Scientist: The target is a DUF2007 domain-containing protein from Atribacterota, or possibly one domain of it: MDYQTVKLAQNNIEAELIKGFLEAEGINVILKPSTQPYGGIAYFGDTGPIEVQVKENQVLQAKSIIHDMEIKPVE

The starting binder is this nanobody: QLQLVESGGGLVQAGGSLRLSCTASGSYNLIGWFRQGPGKEREFVAVITVGSGRTYYVDSVKGRFTISRDNAKNTLYLQMNSLKSEDTAVYYCAAFEQRGGGLTPYWGKGTRVTVSS

Structure prediction before any mutation:
Amino acid sequence: MDYQTVKLAQNNIEAELIKGFLEAEGINVILKPSTQPYGGIAYFGDTGPIEVQVKENQVLQAKSIIHDMEIKPVE
Amino acid sequence: QLQLVESGGGLVQAGGSLRLSCTASGSYNLIGWFRQGPGKEREFVAVITVGSGRTYYVDSVKGRFTISRDNAKNTLYLQMNSLKSEDTAVYYCAAFEQRGGGLTPYWGKGTRVTVSS
Repeated sequence: MDYQTVKLAQNNIEAELIKGFLEAEGINVILKPSTQPYGGIAYFGDTGPIEVQVKENQVLQAKSIIHDMEIKPVE
Repeated sequence: QLQLVESGGGLVQAGGSLRLSCTASGSYNLIGWFRQGPGKEREFVAVITVGSGRTYYVDSVKGRFTISRDNAKNTLYLQMNSLKSEDTAVYYCAAFEQRGGGLTPYWGKGTRVTVSS
């Protein structure tokens, strides 16, 4: 069962919030700092996007939860 | 402009209870509480999504603290039970708005909670 990236969080605060909501629903989460070669920023530790990864069979559930976090209520 | 006003802090004996309120105006995706104890970094306490009402708590407060929101009053609550001296902190209301590439935090001024032994 492979892990797949479902979100690129911009920083640790966002990554931990997403991880927390996913784990509260029973989803296994790995946070992986981006190490893209020409991105460069990951070499210095505390910058760059963070990959939020989940197991293949939980991708759809995870994306639904993340989508809910990204929707503002109407009125 | 997002505006956040906390209230409800005070002095309470260990084992006691306290309820914090945060009146939040504006648009946001999720809202919650952080706290900063003496000489410590600001730490996450609890958060609730505005749309679905999903909640998440730091482990140290699970079973003791309850976050809730009254949509009609645009008010966030934190019910704190079984308080301990280590809960002593300034508690900040924080709203998170999805802006472009991520969640942007907006902070209140904080309300002080002191738990005496």

Where does it sit?

Colleague: On a helical surface with a hydrophobic patch formed by target I13, L17, F21 and M69. Acidic E14, E25, D68 and E70 border it, along with a loop carrying I71, K72 and P73. Numbering is sequential along each chain, with no antibody scheme. The complexes are models, and every outcome is predicted from them rather than measured.

Scientist: With the starting design as our template, what does L30→D do?

Colleague: Binder L30 rests against target M69. The mutant ranks lower and cannot be placed reliably. A carboxylate is probably costly to bury against methionine.

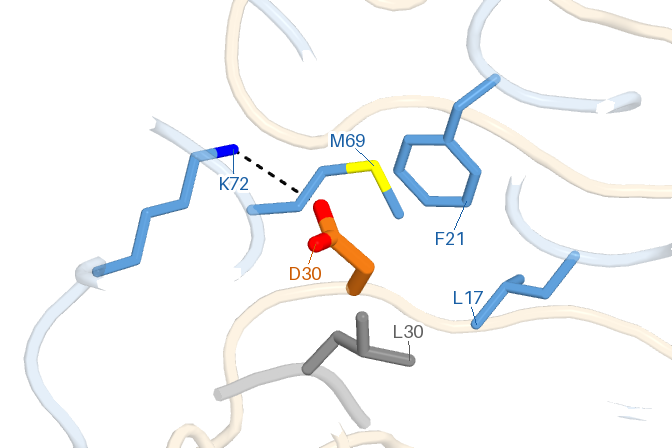
L30→D near target L17, F21, M69 and K72, with the old side chain gray, the new one orange and target residues blue. Each close-up shows one of several predicted models, with close polar atoms joined by dashes; the text goes by what most predictions agree on, which may be fewer bonds.

Scientist: And G102→N?

Colleague: The glycine only grazes target Q10 and E14. Predicted affinity is about the same, so the template stays. Asparagine lies against both and hydrogen-bonds to target E14 and the L8 backbone, while binder Q98, L103 and T104 also gain hydrogen bonds. These may merely replace bonds to water.

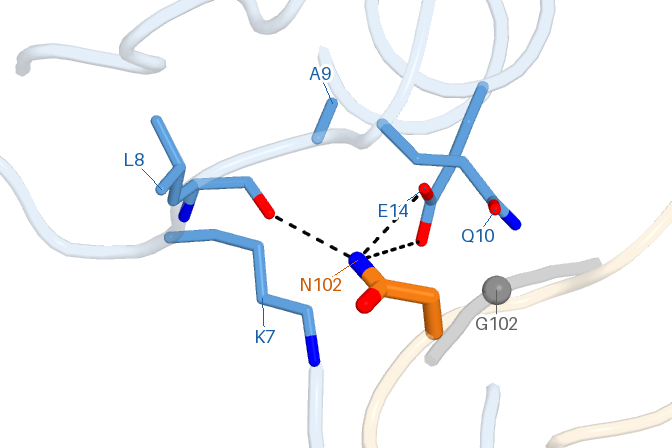
G102→N with target K7, L8, A9, Q10 and E14.

Scientist: What about G51→R, Q98→Y and G102→N together?

Colleague: G51 has no consistent contact, Q98 touches target E70, and G102 skims target Q10 and E14. The combination is predicted to strengthen binding and becomes the template. R51 forms a salt bridge with target D68 and leans on I71. Y98 hydrogen-bonds to target E14 and covers E14, M69 and E70, while N102 hardly reaches target Q10. The larger side chains plausibly extend the interface, but no single change can take the credit.

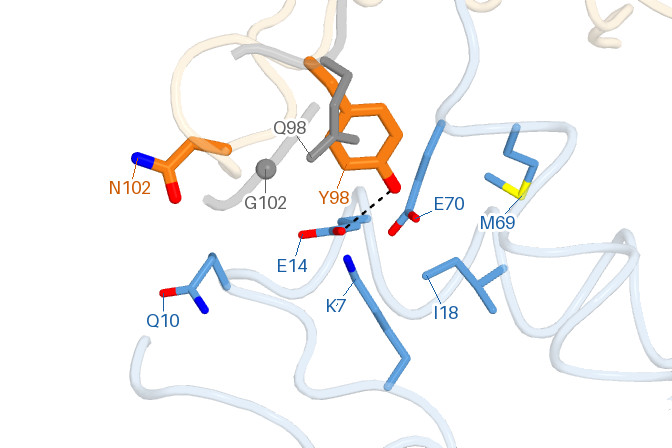
Q98→Y and G102→N with target K7, Q10, E14, I18, M69 and E70.

Scientist: How does T55→K fare?

Colleague: T55 makes only glancing contact with target F21. The ranking is essentially unchanged, and threonine stays. Lysine is just as peripheral, which may explain the tolerance. Binder R51 loses its salt bridge to target D68 without evident cost.

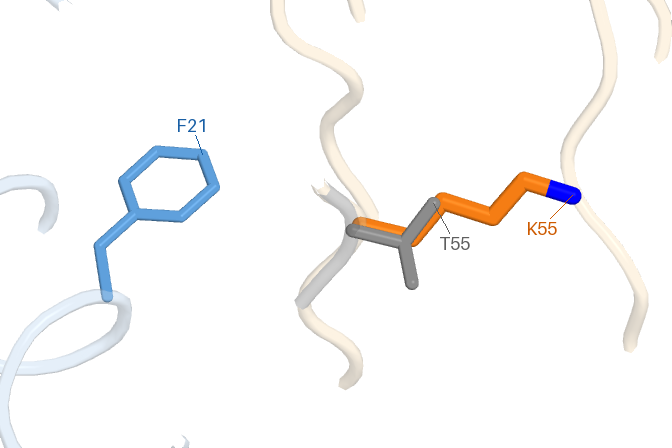
T55→K beside target F21.

Scientist: And V50→A?

Colleague: V50 sits against target P73. Predicted affinity rises, and alanine joins the template. It still touches the proline, while binder Y98 loses contact with target M69. A smaller side chain may fit the loop more easily, but the contacts don't explain the gain.

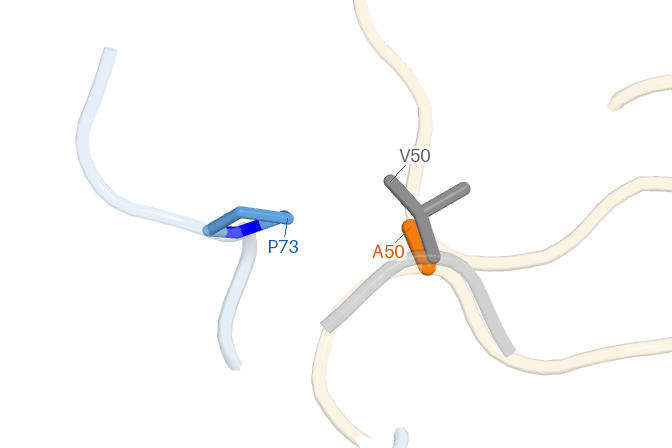
V50→A beside target P73.

Scientist: What happens with R51→S?

Colleague: The arginine pairs with target D68 and lies along I71. This mutant ranks far lower. Serine still touches both, hydrogen-bonding to D68, but binder N29 rearranges its bonds to the target backbone. Binder S27 loses its hydrogen bond to target K72, and binder E97 its packing there. The damage may come from this disturbed hold on the loop, since the salt bridge seemed dispensable in T55→K.

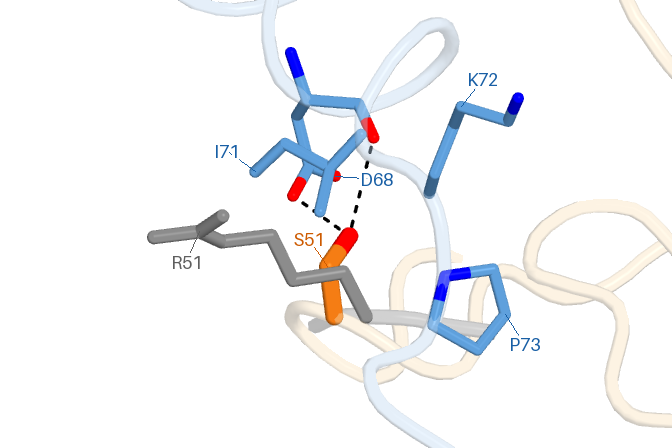
R51→S with target D68, I71, K72 and P73.

Scientist: What about Y56→K?

Colleague: The tyrosine lies over target G20 and F21. The change is expected to reduce affinity. Lysine reaches the same residues, but binder F44 comes away from target L17. A flat ring probably covers the helix surface at glycine better than a flexible, charged chain.

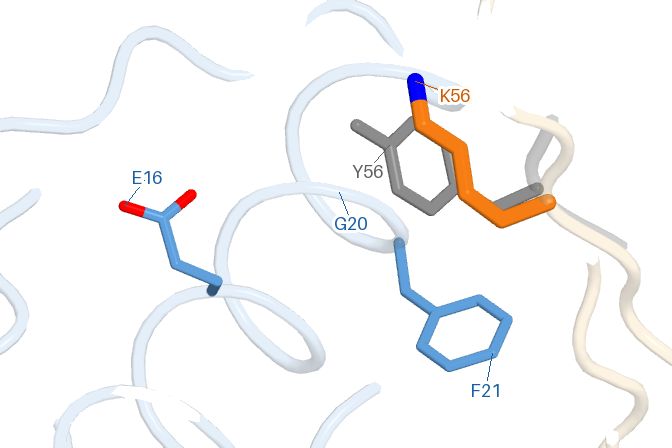
Y56→K with target E16, G20 and F21.

Scientist: And F96→V?

Colleague: F96 presses against target I13 and L17. Predicted affinity falls sharply. Valine touches target E14 and L17, and the nanobody shifts. Binder L30 gains target L17 and binder F34 gains target I13 and E16, but binder L30 and V47 leave target F21, and S27 loses its bond to target K72. The ring's bulk seems to hold the binder in register.

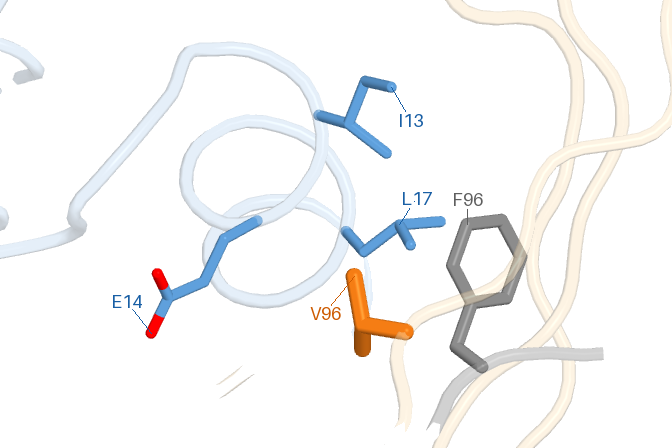
F96→V with target I13, E14 and L17.

Scientist: What does V47→W do?

Colleague: V47 contacts target L17 and F21. The mutant ranks higher and is the new template. Tryptophan keeps both contacts, binder L30 gains target L17, and binder F44 gains target I13 and E16, although binder R54 leaves target F21. The broad indole likely fills out the hydrophobic core of the interface.

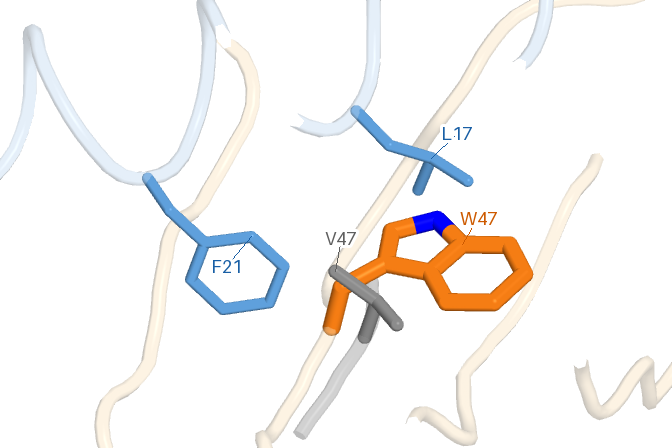
V47→W with target L17 and F21.

Scientist: How about N102→K?

Colleague: N102 just brushes target Q10. The change is predicted to weaken binding greatly, and no dependable pose emerges. So faint a contact doesn't explain that. With glycine and asparagine both tolerated, lysine's length or charge may be responsible.

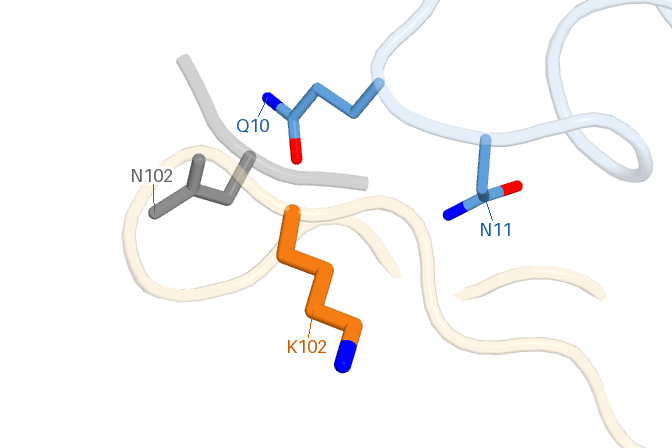
N102→K with target Q10 and N11.

Scientist: And Y28→G?

Colleague: Y28 lies at the fringe of target K72 and P73. The mutant ranks much lower, with its placement uncertain. Perhaps tyrosine supports the binder loop carrying N29 and L30, and glycine leaves it too flexible.

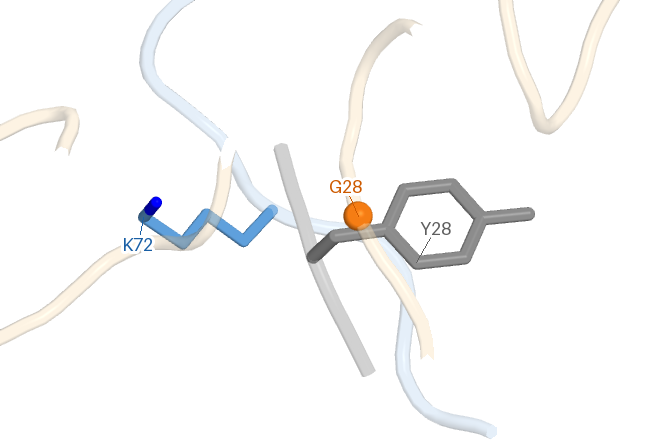
Y28→G beside target K72.

Scientist: What comes of T49→E?

Colleague: T49 touches target F21 and hydrogen-bonds to target D68. Predicted affinity falls steeply, leaving no trustworthy pose. Glutamate would replace a small hydrogen-bond donor with a longer, negative side chain, probably repelling that aspartate.

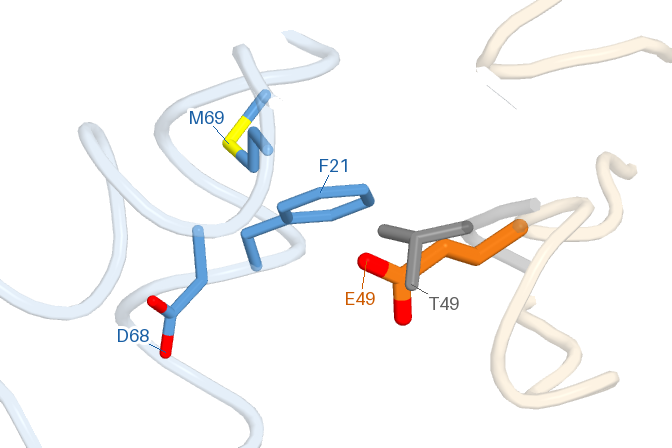
T49→E with target F21, D68 and M69.

Scientist: And N29→Y?

Colleague: N29 hydrogen-bonds to the target backbone at M69 and E70. The change is expected to reduce affinity severely, and the complex is poorly defined. The ring is probably too large for the space where the short amide meets the backbone.

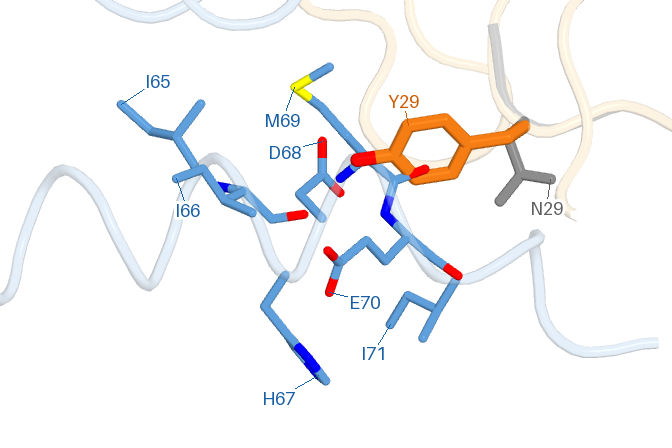
N29→Y laid onto the earlier design's pose, with target residues I65 through I71.

Scientist: What about L30→K?

Colleague: In this template, L30 nestles among target L17, F21 and M69. The mutant ranks far lower and finds no convincing position. Aspartate also lost ground here, so this hydrophobic spot appears to disfavor either charge.

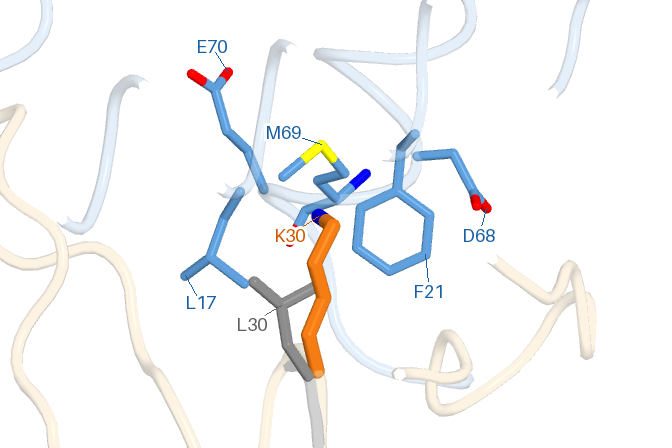
L30→K laid onto the earlier design's pose, with target L17, F21, D68, M69 and E70.

Scientist: How do I48→V, S52→D and F96→L do together?

Colleague: I48 scarcely meets target F21, S52 hydrogen-bonds to target D68, and F96 covers target I13 and L17. The set is predicted to weaken binding substantially, with no reliable contacts to inspect. Aspartate may repel target D68 and leucine may underfill the ring's space, but the effects can't be separated.

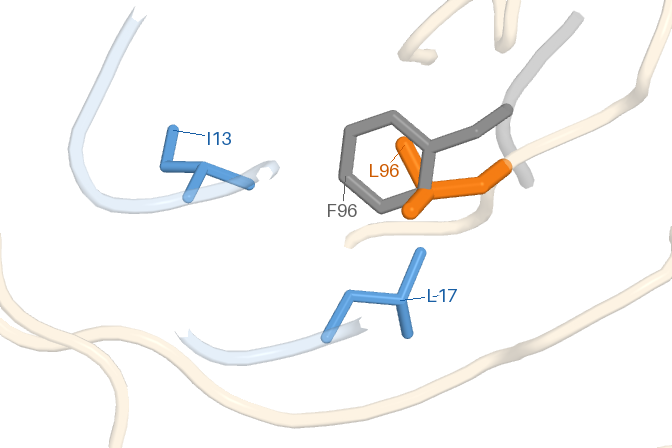
F96→L with target I13 and L17.

Scientist: And L103→N?

Colleague: L103 rests on target E14. Predicted affinity falls a long way, and the binding arrangement is unclear. Leucine may cover the nonpolar stem of that glutamate, which a polar amide would do poorly.

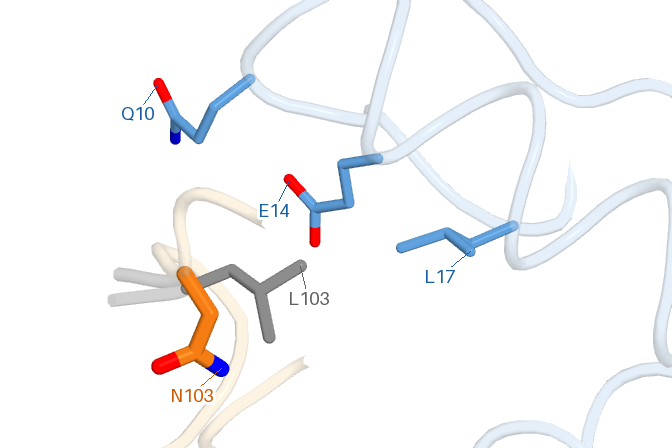
L103→N with target Q10, E14 and L17.

Scientist: What does T49→Y do?

Colleague: It replaces the threonine that spans target F21 and D68. The mutant ranks much lower and has no well-defined pose. Tyrosine keeps a hydroxyl but carries it much farther out. Taken with glutamate's result, this suggests there is only room for a small residue.

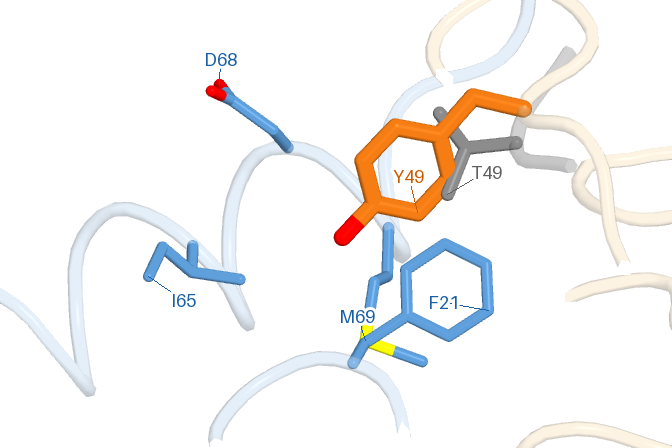
T49→Y with target F21, I65, D68 and M69.

Scientist: And N29→Q?

Colleague: The asparagine holds the backbone of target M69 and E70. The change is expected to reduce affinity sharply, and the binder's position is unresolved. Glutamine has the same amide one methylene farther out, so, as with tyrosine, excess length is the likely problem.

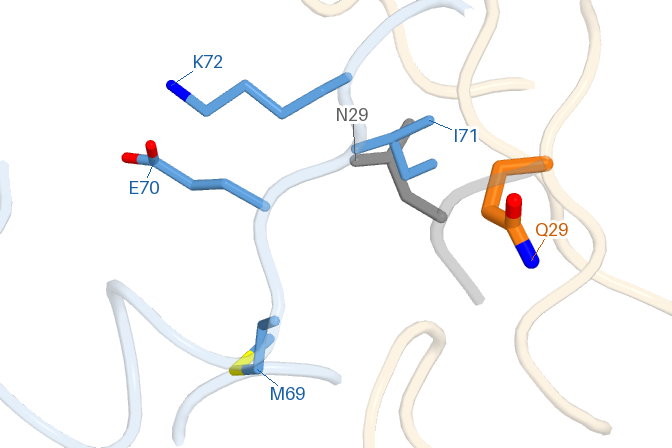
N29→Q with target M69, E70, I71 and K72.

Scientist: Which design comes out best overall?

Colleague: The template carrying V47→W, V50→A, G51→R, Q98→Y and G102→N. It has a confidently modelled interface and ranks far higher than the start: QLQLVESGGGLVQAGGSLRLSCTASGSYNLIGWFRQGPGKEREFVAWITARSGRTYYVDSVKGRFTISRDNAKNTLYLQMNSLKSEDTAVYYCAAFEYRGGNLTPYWGKGTRVTVSS

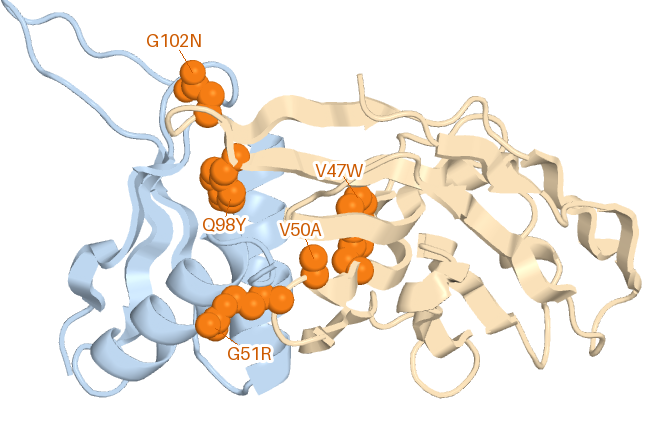
The final complex, with the target pale blue, the binder pale orange and side chains that differ from the start as orange spheres.

Scientist: So what does this target want from a binder?

Colleague: The predictions favor generous nonpolar cover over target I13, L17, F21 and M69. In the binder, that means leucine at 30 and aromatic rings at 47, 56 and 96, with F44 alongside. Binder Y98 and L103 extend that cover to target E14.

Along target D68 to P73, they favor a precise fit. The binder does best with asparagine at 29 for the backbone bonds, compact threonine at 49, small alanine at 50 and long arginine at 51, which ends up against target I71 without its salt bridge. Around these, binder S52 and R54 engage target D68, R54 also pairs with target E25, and binder S27 and E97 hold target K72.

They disfavor charge at binder position 30, lysine at 56 or 102, longer side chains at 29 or 49, much smaller ones at 28, 51 or 96, and asparagine at 103. Extra hydrogen bonds at the rim need not raise predicted affinity, and a residue with little target contact is not always free to change.